# Designing an antibody Fv against a DUF3263 protein

The target is a DUF3263 domain-containing protein from Actinomycetes, and the sequence used here may be just one domain of it.

Target sequence: MALSQLDLAVLAVERRTFRRRGEKEQAVRDELDLSATRYYQRLNALLDDPEALAADPVLVGRLRRLRDERTAGRDLDVGPAPRGQRDDRQDPPG

The binder is an antibody Fv, with each chain numbered sequentially as shown rather than by an antibody numbering scheme.

Starting design: VH: QVQLQQSGPELVKPGASVKISCKASGYTFTGFAMNWVKQRPGQGLEWIGRILLKYDVKNYSEKFKGKATLTADKSSSTAYMHLSSLTSVDSAVYFCARRRNRGPPSSILYYWGQGTSVTVSS VL: DILLTQSPAILSVSPGERVSLSCRASQSVRKSLHWYQQRTNGSPRPLIKYGNQLVSGIPSRFSGSGSGTDFTLNINSVESEDIADYFCQQGYEDVRTFGAGTKLELK

Modelled complex:
Amino acid sequence: MALSQLDLAVLAVERRTFRRRGEKEQAVRDELDLSATRYYQRLNALLDDPEALAADPVLVGRLRRLRDERTAGRDLDVGPAPRGQRDDRQDPPG
Amino acid sequence: QVQLQQSGPELVKPGASVKISCKASGYTFTGFAMNWVKQRPGQGLEWIGRILLKYDVKNYSEKFKGKATLTADKSSSTAYMHLSSLTSVDSAVYFCARRRNRGPPSSILYYWGQGTSVTVSS
Amino acid sequence: DILLTQSPAILSVSPGERVSLSCRASQSVRKSLHWYQQRTNGSPRPLIKYGNQLVSGIPSRFSGSGSGTDFTLNINSVESEDIADYFCQQGYEDVRTFGAGTKLELK
């Protein structure tokens, strides 16, 4: 199935370098209007999509390997944002 | 200062189209989504949709698919909403609105334009 | 879509009275419920975010409570400048919805 415009935007964000803590999550909120939770849920689903691999094999291949290493015992998923990047006052809708 | 300046009132005939503008200033235009909201008297507020200006991604409420089209001109920092095939139920005030600059994730619309009145004459 | 039902539709009050405005969601929105004020011929402005958090610059006579499906906006001593329409909005789903509003009027 063809990638949506939002899926392409998610891949574009993943190609960027973010230097400061929380900068990526702020960009996701501002530029994509997504919570970190929804962003990572979408990214995780996108990584299993053959069209995503076809669109950017190097990026998607790298991200799949990172996810697989986390699943194999270092980190249990790629989903929700790391704990230090969430707003402790309110969880976003998930 | 963040400002959203909308185009002036429109009086149009049934079946016509209208294009409403929203000129943004005081911030990086592509750094935030632009939302559009409809208000009819007694009907409250209705979210029409939004455009993610950096990536040109558009999302519409199901009710407004086929009615509204969102576009933008990045060089002039102006967002547009085109409304087609106007009827009396399209008579309303239309707002552009933006989220706040920073802080926790939120769907709250913090900055609003002044509104554009559209009247579809019978 | 999540339906938001506001009550009452119209509330007539005298200055100094305490008022409570209700917003009920058709399903849980957790704390993702926001309140806006709109004066005649004005644009909406946010009052309360996430059920109970006062927006910066909003007078302390405004407060909010609730979670899940039942939310309340309170004005503990109404002033004439508070005459306006009040809307709730849920931000739980990607498709945002608003209530139909409560009109607050004098007398």

The site is largely helical. It offers a mostly hydrophobic patch around Leu6, Ala9, Ala12, Val13 and Leu32, a polar stretch from Glu25 to Asp33, and Arg38, with the C-terminal tail nearby. At the start, heavy-chain CDR-H2 covers the patch, CDR-H1 and CDR-H3 meet the polar stretch, and light-chain CDR-L3 reaches the target's Asp33 and Arg38.

All structures and binding outcomes here are computed, and none has been tested by experiment. Each candidate is built on the running best and compared with it.

## 1. Heavy-chain Leu52Gly and Tyr55Trp

Following Leu52Gly and Tyr55Trp, the complex is predicted to be far less stable. In the starting design, these CDR-H2 residues work together: Leu52 rests on the target's Leu32, while Tyr55 covers its Ala9, Ala12, Val13 and Leu32 and hydrogen-bonds to its Arg16.

The candidate has no reliable pose, so its new contacts are unknown. Glycine removes a hydrophobic side chain, and tryptophan replaces the phenol with a larger ring lacking the hydroxyl. Either could spoil the fit, and the starting design stays.

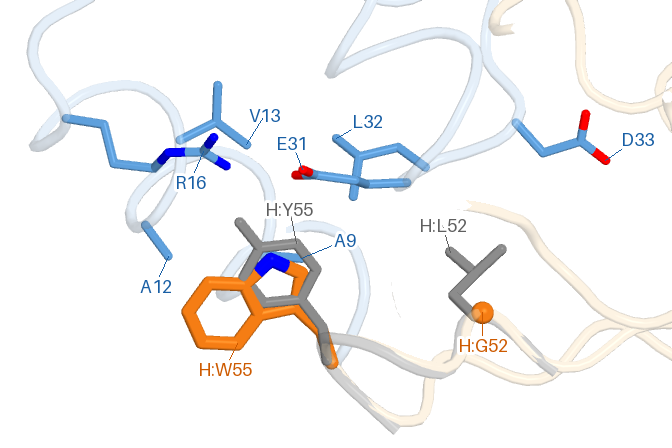
Heavy-chain Leu52Gly and Tyr55Trp, laid onto the earlier pose near target Ala9, Val13, Arg16 and Leu32, with old side chains gray, new ones orange and target residues blue. Throughout, dashed lines are the polar contacts of just the one model drawn; the text counts only contacts that most of the models share.

## 2. Heavy-chain Ala33His

It seems from the prediction that the Ala33His variant binds much less strongly than the running best. Ala33, in CDR-H1, forms a backbone-to-backbone hydrogen bond with the target's Asp30, and with histidine there the binder finds no dependable placement.

Histidine has the same backbone groups, so the likely trouble is size. A main-chain bond brings the proteins very close, which may leave no room for a ring. Alanine is kept.

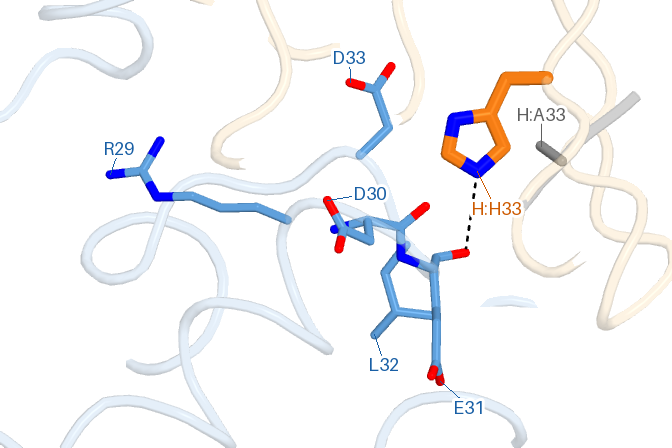
Heavy-chain Ala33His beside target residues Arg29 through Asp33.

## 3. Heavy-chain Asn101Arg and light-chain Tyr50Leu

In the variant with Asn101Arg and Tyr50Leu, the modelled bond with the target is stronger than in the running best. Asn101, in CDR-H3, only grazes the target's Gln26 and Asp30, whereas the longer, positive arginine makes a salt bridge with Asp30. In CDR-L2, Tyr50 lies against the target's Gln90, and leucine merely brushes Asp88 and Asp91 in the same tail.

The salt bridge is a plausible source of the gain, although the swaps are not separated here. Both are carried forward.

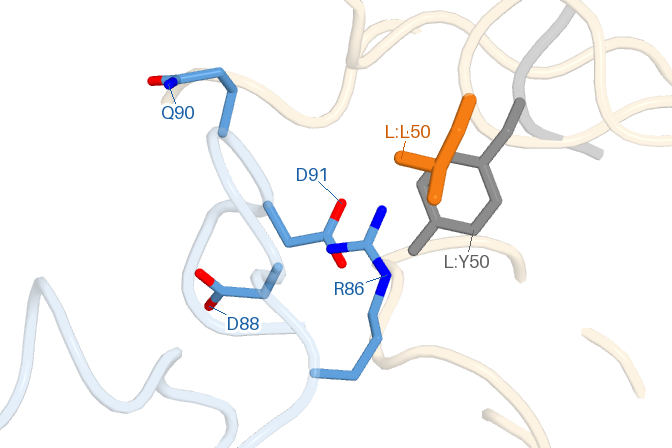
Light-chain Tyr50Leu with target Arg86, Asp88, Gln90 and Asp91.

## 4. Light-chain Tyr92Phe and Asp94Tyr

Think of Tyr92Phe with Asp94Tyr as neutral for predicted binding. In CDR-L3, Tyr92 has a backbone hydrogen bond to the target's Arg38 and packs against its Gln90, while phenylalanine only skims Arg38 and the tail. Asp94, by now in marginal contact with the target's Arg38 and Pro93, becomes a tyrosine with no lasting partner.

Meanwhile, heavy-chain Ser107 and light-chain His34 gain hydrogen bonds to the target's Asp91, perhaps offsetting the losses. Neither swap is kept.

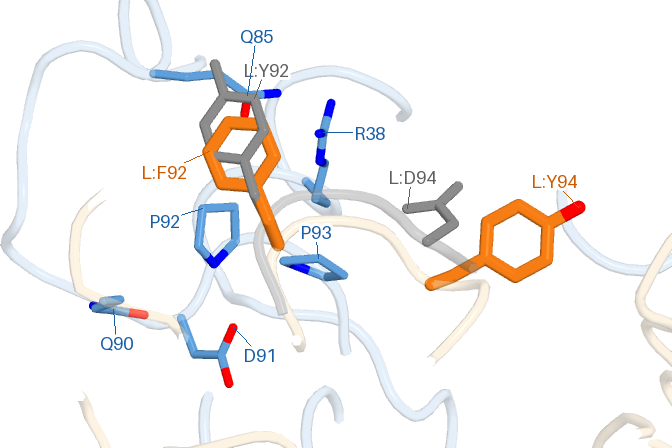
Light-chain Tyr92Phe and Asp94Tyr near target Arg38, Gln90, Asp91 and Pro93.

## 5. Heavy-chain Arg102Tyr and Pro104Asp

Following Arg102Tyr and Pro104Asp, the computed complex is more stable. Neither original CDR-H3 residue holds a steady contact. Afterwards, Tyr102 lightly touches the target's Gln26, and Asp104 still has no partner. The pose moves, and heavy-chain Arg50 gains a hydrogen bond to the backbone of the target's Asp33.

The benefit may therefore be indirect, arising from a less positive or differently shaped loop. Both swaps enter the running best.

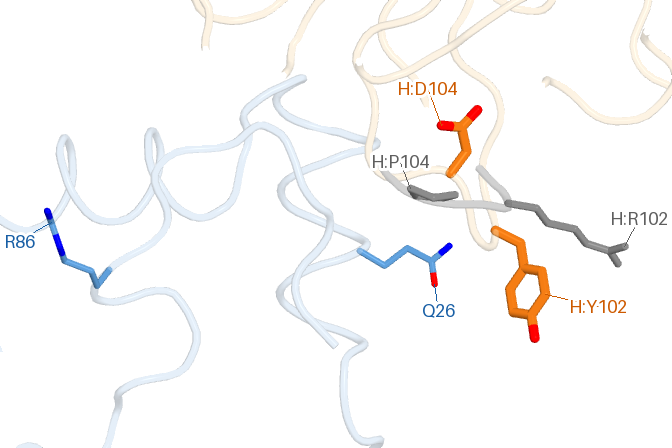
Heavy-chain Arg102Tyr and Pro104Asp with target Gln26 and Arg86.

## 6. Heavy-chain Phe32Tyr and Arg99Gln

It seems that the variant with Phe32Tyr and Arg99Gln binds less strongly in the model than the running best. Phe32, in CDR-H1, packs against the target's Asp30, which tyrosine hardly reaches. Arg99, in CDR-H3, forms a salt bridge with that aspartate. Despite their like charges, it also lies along the target's Arg29 and hydrogen-bonds to its backbone. Glutamine offers only a hydrogen bond to the target's Asp33.

As the pose shifts, heavy-chain Arg100 takes up a salt bridge with Asp30, but heavy-chain Ala33 and Arg50 lose their bonds to the target's backbone. The replacement bridge apparently cannot make up for the disruption, and the pair is dropped.

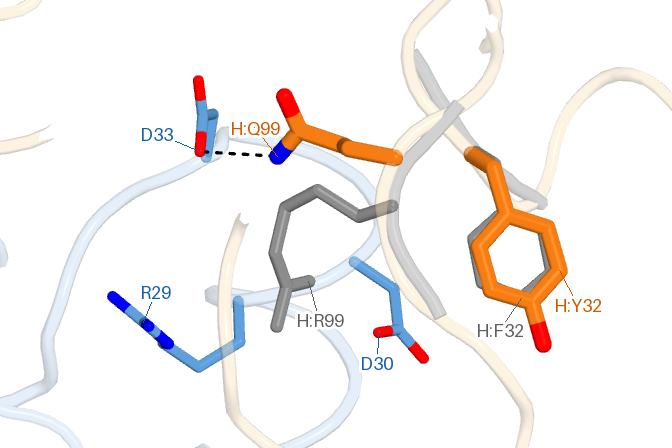
Heavy-chain Phe32Tyr and Arg99Gln with target Arg29, Asp30 and Asp33.

## 7. Light-chain Tyr92Phe

In the Tyr92Phe variant, the predicted bond with the target is about as strong as in the running best. Both residues make the backbone hydrogen bond to the target's Arg38. That interaction needs no phenol hydroxyl, which probably explains why removing it matters so little. Tyrosine stays.

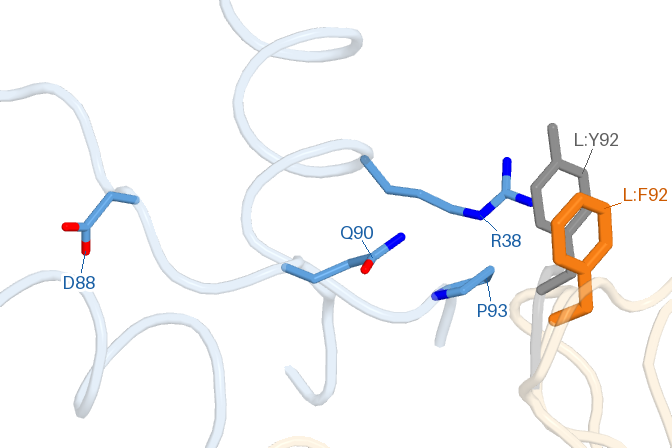
Light-chain Tyr92Phe near target Arg38, Asp88, Gln90 and Pro93.

## 8. Light-chain Lys31Ser

Think of Lys31Ser as a neutral swap for computed binding. Neither lysine nor serine at this CDR-L1 position keeps in contact with the target, so the lost length and charge appear to cost nothing. The running best is unchanged.

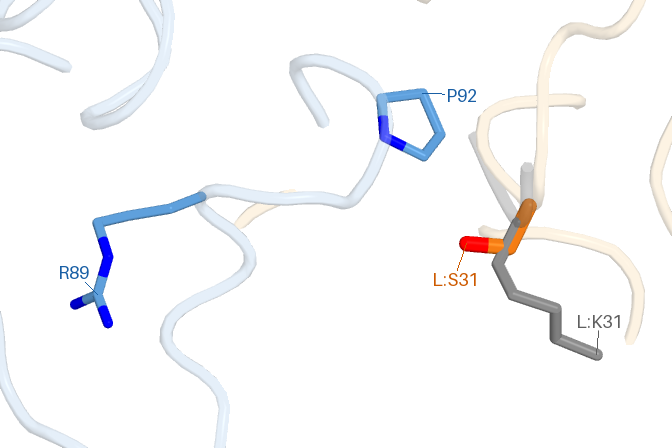
Light-chain Lys31Ser with target Arg89 and Pro92.

## 9. Heavy-chain Arg99Asn and light-chain Lys31Ser

Following Arg99Asn and Lys31Ser, the complex is expected to be less stable. Like glutamine before it, Asn99 hydrogen-bonds to the target's Asp33 and gives up arginine's contacts with Arg29 and Asp30. Heavy-chain Arg50 again loses its backbone bond, while light-chain Ser31 picks one up with the target's Arg89.

Since Lys31Ser alone is neutral, the loss points to position 99. A shorter, uncharged amide seems unable to replace arginine's reach and charge. Neither swap is retained.

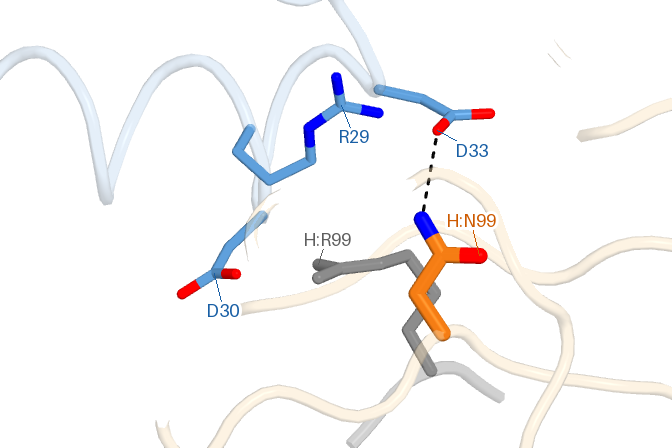
Heavy-chain Arg99Asn beside target Arg29, Asp30 and Asp33.

## 10. Light-chain Asp94Trp

It seems that the Asp94Trp variant, as modelled, binds less strongly than the running best. Aspartate sits at the fringe of the target's Leu34, Arg38 and Arg42. Tryptophan makes no steady contact, and the pose changes.

An acid suits a neighborhood of arginines, but tyrosine is tolerated here in candidate 4, so lost charge is unlikely to be the whole explanation. The larger indole may be harder to accommodate. Aspartate remains.

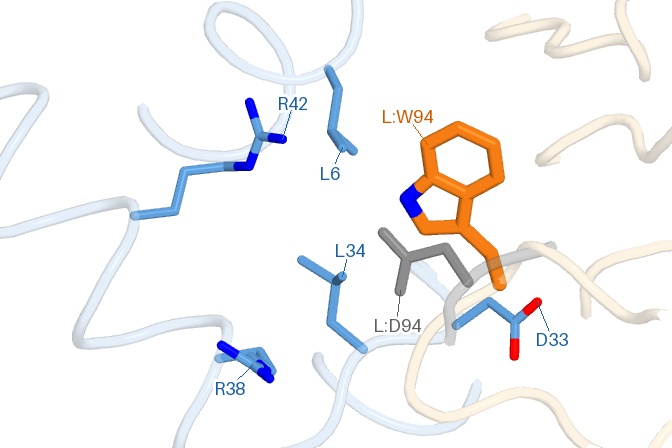
Light-chain Asp94Trp near target Leu34, Arg38 and Arg42.

## 11. Heavy-chain Ile108Asp

In the Ile108Asp variant, the computed bond with the target is stronger than in the running best. Neither residue at this CDR-H3 position has a steady target contact. The pose shifts, heavy-chain Ala33 stops packing against the target's Asp33, and heavy-chain Arg50 and Arg99 lose their hydrogen bonds to the target's backbone.

These contacts do not explain the gain. An acid might alter the shape or charge balance of this arginine-rich loop, but that is conjecture. The swap is carried forward.

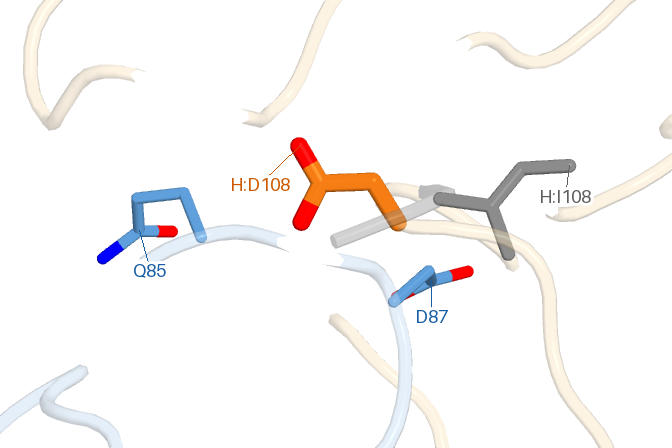
Heavy-chain Ile108Asp, with the old binder laid onto the new pose, near target Gln85 and Asp87.

## 12. Light-chain Leu50Tyr and Tyr92Phe

Think of Leu50Tyr with Tyr92Phe as leaving predicted binding about level. Leucine grazes the target's Asp87, and the restored tyrosine grazes its Asp91 and Pro92 in a shifted pose. Position 92 keeps its backbone bond to the target's Arg38.

Reversing the light-chain swap of candidate 3 thus costs little, hinting that heavy-chain Arg101 supplies that earlier gain. The running best stands.

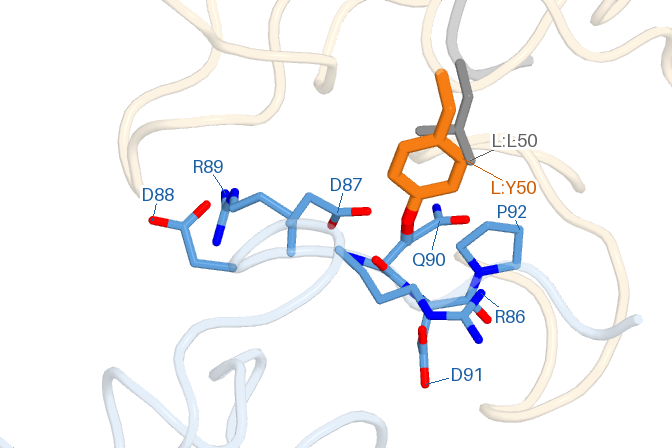
Light-chain Leu50Tyr beside the target's tail from Arg86 to Pro92.

## 13. Light-chain Tyr92Phe

Following Tyr92Phe, now on the design containing heavy-chain Asp108, the modelled complex is about equally stable. The backbone hydrogen bond to the target's Arg38 survives, again suggesting that either aromatic ring will serve. The swap is not adopted.

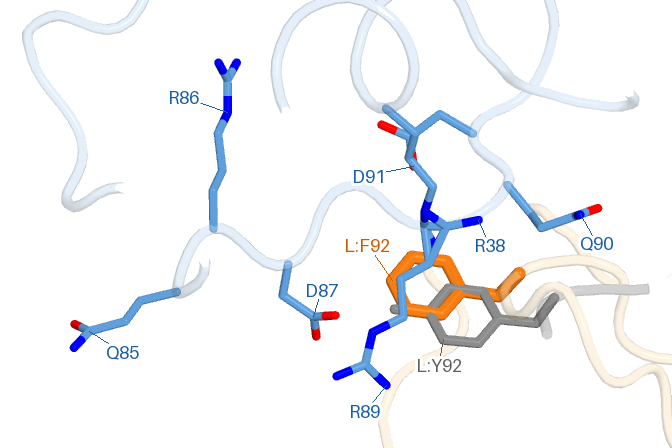
Light-chain Tyr92Phe with target Arg38 and tail residues including Gln85, Asp87 and Gln90.

## 14. Light-chain Ser32Tyr

It seems from the computation that the Ser32Tyr variant binds far less strongly than the running best. The small CDR-L1 serine only brushes the target's Asp87. Tyrosine does more locally, hydrogen-bonding to the backbone of the target's Gln85 and packing against its Pro93.

However, the pose moves: heavy-chain Tyr55 loses its packing on the target's Val13, and heavy-chain Arg101 its packing on Gln26. The added bulk appears to buy tail contacts at the expense of the helical site. Serine is kept.

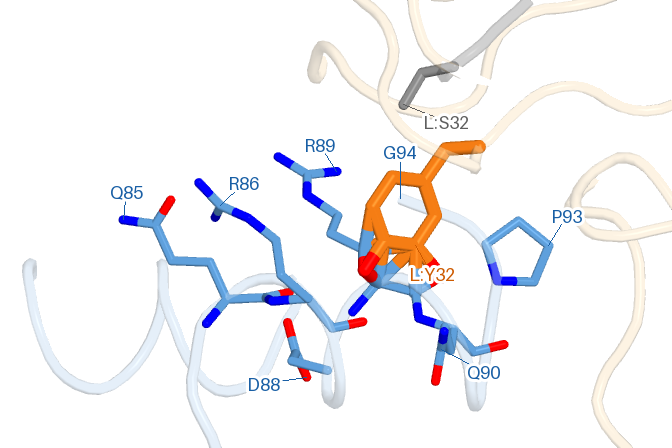
Light-chain Ser32Tyr among target tail residues including Gln85, Arg86 and Pro93.

## 15. Heavy-chain Leu52Val and Tyr102Met

In the variant with Leu52Val and Tyr102Met, the predicted bond with the target is much weaker than in the running best. By this stage, Tyr102 lies across the target's Glu25, Gln26 and Arg29 and makes a backbone hydrogen bond to its Asp30. Methionine keeps that bond but packs only against Gln26. Valine, like leucine, still contacts the target's Leu32, and the pose shifts.

A flat ring probably covers the helix better than a flexible chain, though the shorter valine may also contribute to the loss. Both swaps are discarded.

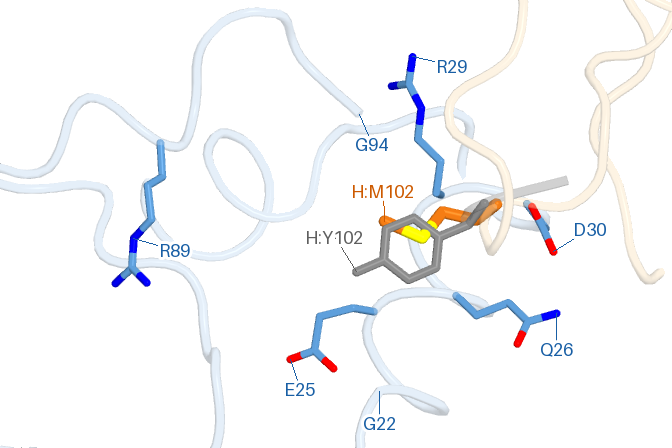
Heavy-chain Tyr102Met with target Glu25, Gln26, Arg29 and Asp30.

## 16. Light-chain Arg30Gly and Leu50Tyr

Think of Arg30Gly with Leu50Tyr as a neutral change to expected binding. Arg30, in CDR-L1, sits near the target's Arg83, and glycine removes this like-charge pairing while just touching its Asp88. Position 50 trades a glancing contact with the target's Asp87 for packing against its Gln90 and Asp91.

Both changes look helpful locally, but the tail may be too mobile to reward them. Neither is kept.

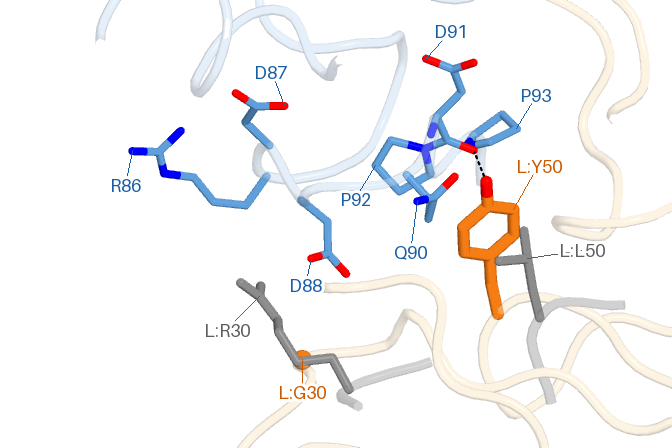
Light-chain Arg30Gly and Leu50Tyr with target tail residues including Asp87, Asp88, Gln90 and Asp91.

## The best design overall

Candidate 11 is the overall best, with a confidently modelled interface and far better predicted binding than the starting design. It carries heavy-chain Asn101Arg, Arg102Tyr, Pro104Asp and Ile108Asp, plus light-chain Tyr50Leu.

Final design: VH: QVQLQQSGPELVKPGASVKISCKASGYTFTGFAMNWVKQRPGQGLEWIGRILLKYDVKNYSEKFKGKATLTADKSSSTAYMHLSSLTSVDSAVYFCARRRRYGDPSSDLYYWGQGTSVTVSS VL: DILLTQSPAILSVSPGERVSLSCRASQSVRKSLHWYQQRTNGSPRPLIKLGNQLVSGIPSRFSGSGSGTDFTLNINSVESEDIADYFCQQGYEDVRTFGAGTKLELK

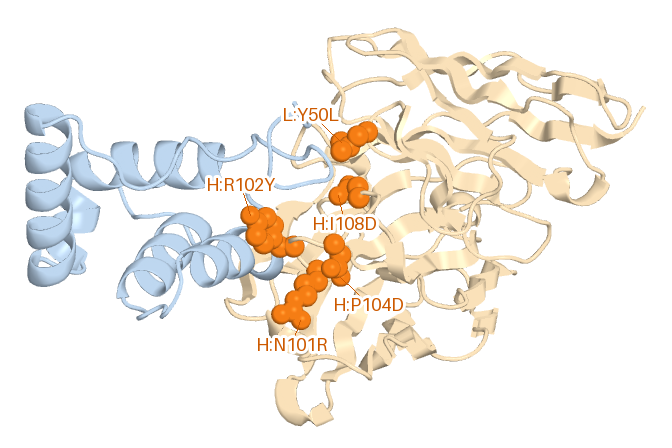
The whole final complex, with the target pale blue, the binder pale orange and the side chains that differ from the start as orange spheres.

## What this target wants from a binder

The predictions favor hydrophobic cover for the target's helical patch, supplied by heavy-chain Leu52, Tyr55 and Val57, with the tyrosine also hydrogen-bonding to the target's Arg16. Near the target's Asp30, they favor a small residue at heavy-chain 33, next to the packing ring of Phe32. The target's Asp33 pairs with positive side chains, heavy-chain Arg50 and light-chain Arg96.

In CDR-H3, the favored combination is Arg99, Arg101 and Tyr102, all of which end up packing along the target's Glu25 to Arg29 stretch, without the arginines' earlier salt bridges to Asp30. Aspartate is favored at heavy-chain 108 and accompanies a gain at 104, though neither makes steady contact. Light-chain 92 accepts tyrosine or phenylalanine, and light-chain 50 leucine or tyrosine.

The predictions argue against large rings at heavy-chain 33 and light-chain 32, tryptophan at light-chain 94, and amides at heavy-chain 99. Both candidates that shrink heavy-chain Leu52 fare badly, though each carries another swap. Above all, the models favor preserving the fit to the helices over collecting contacts with the tail.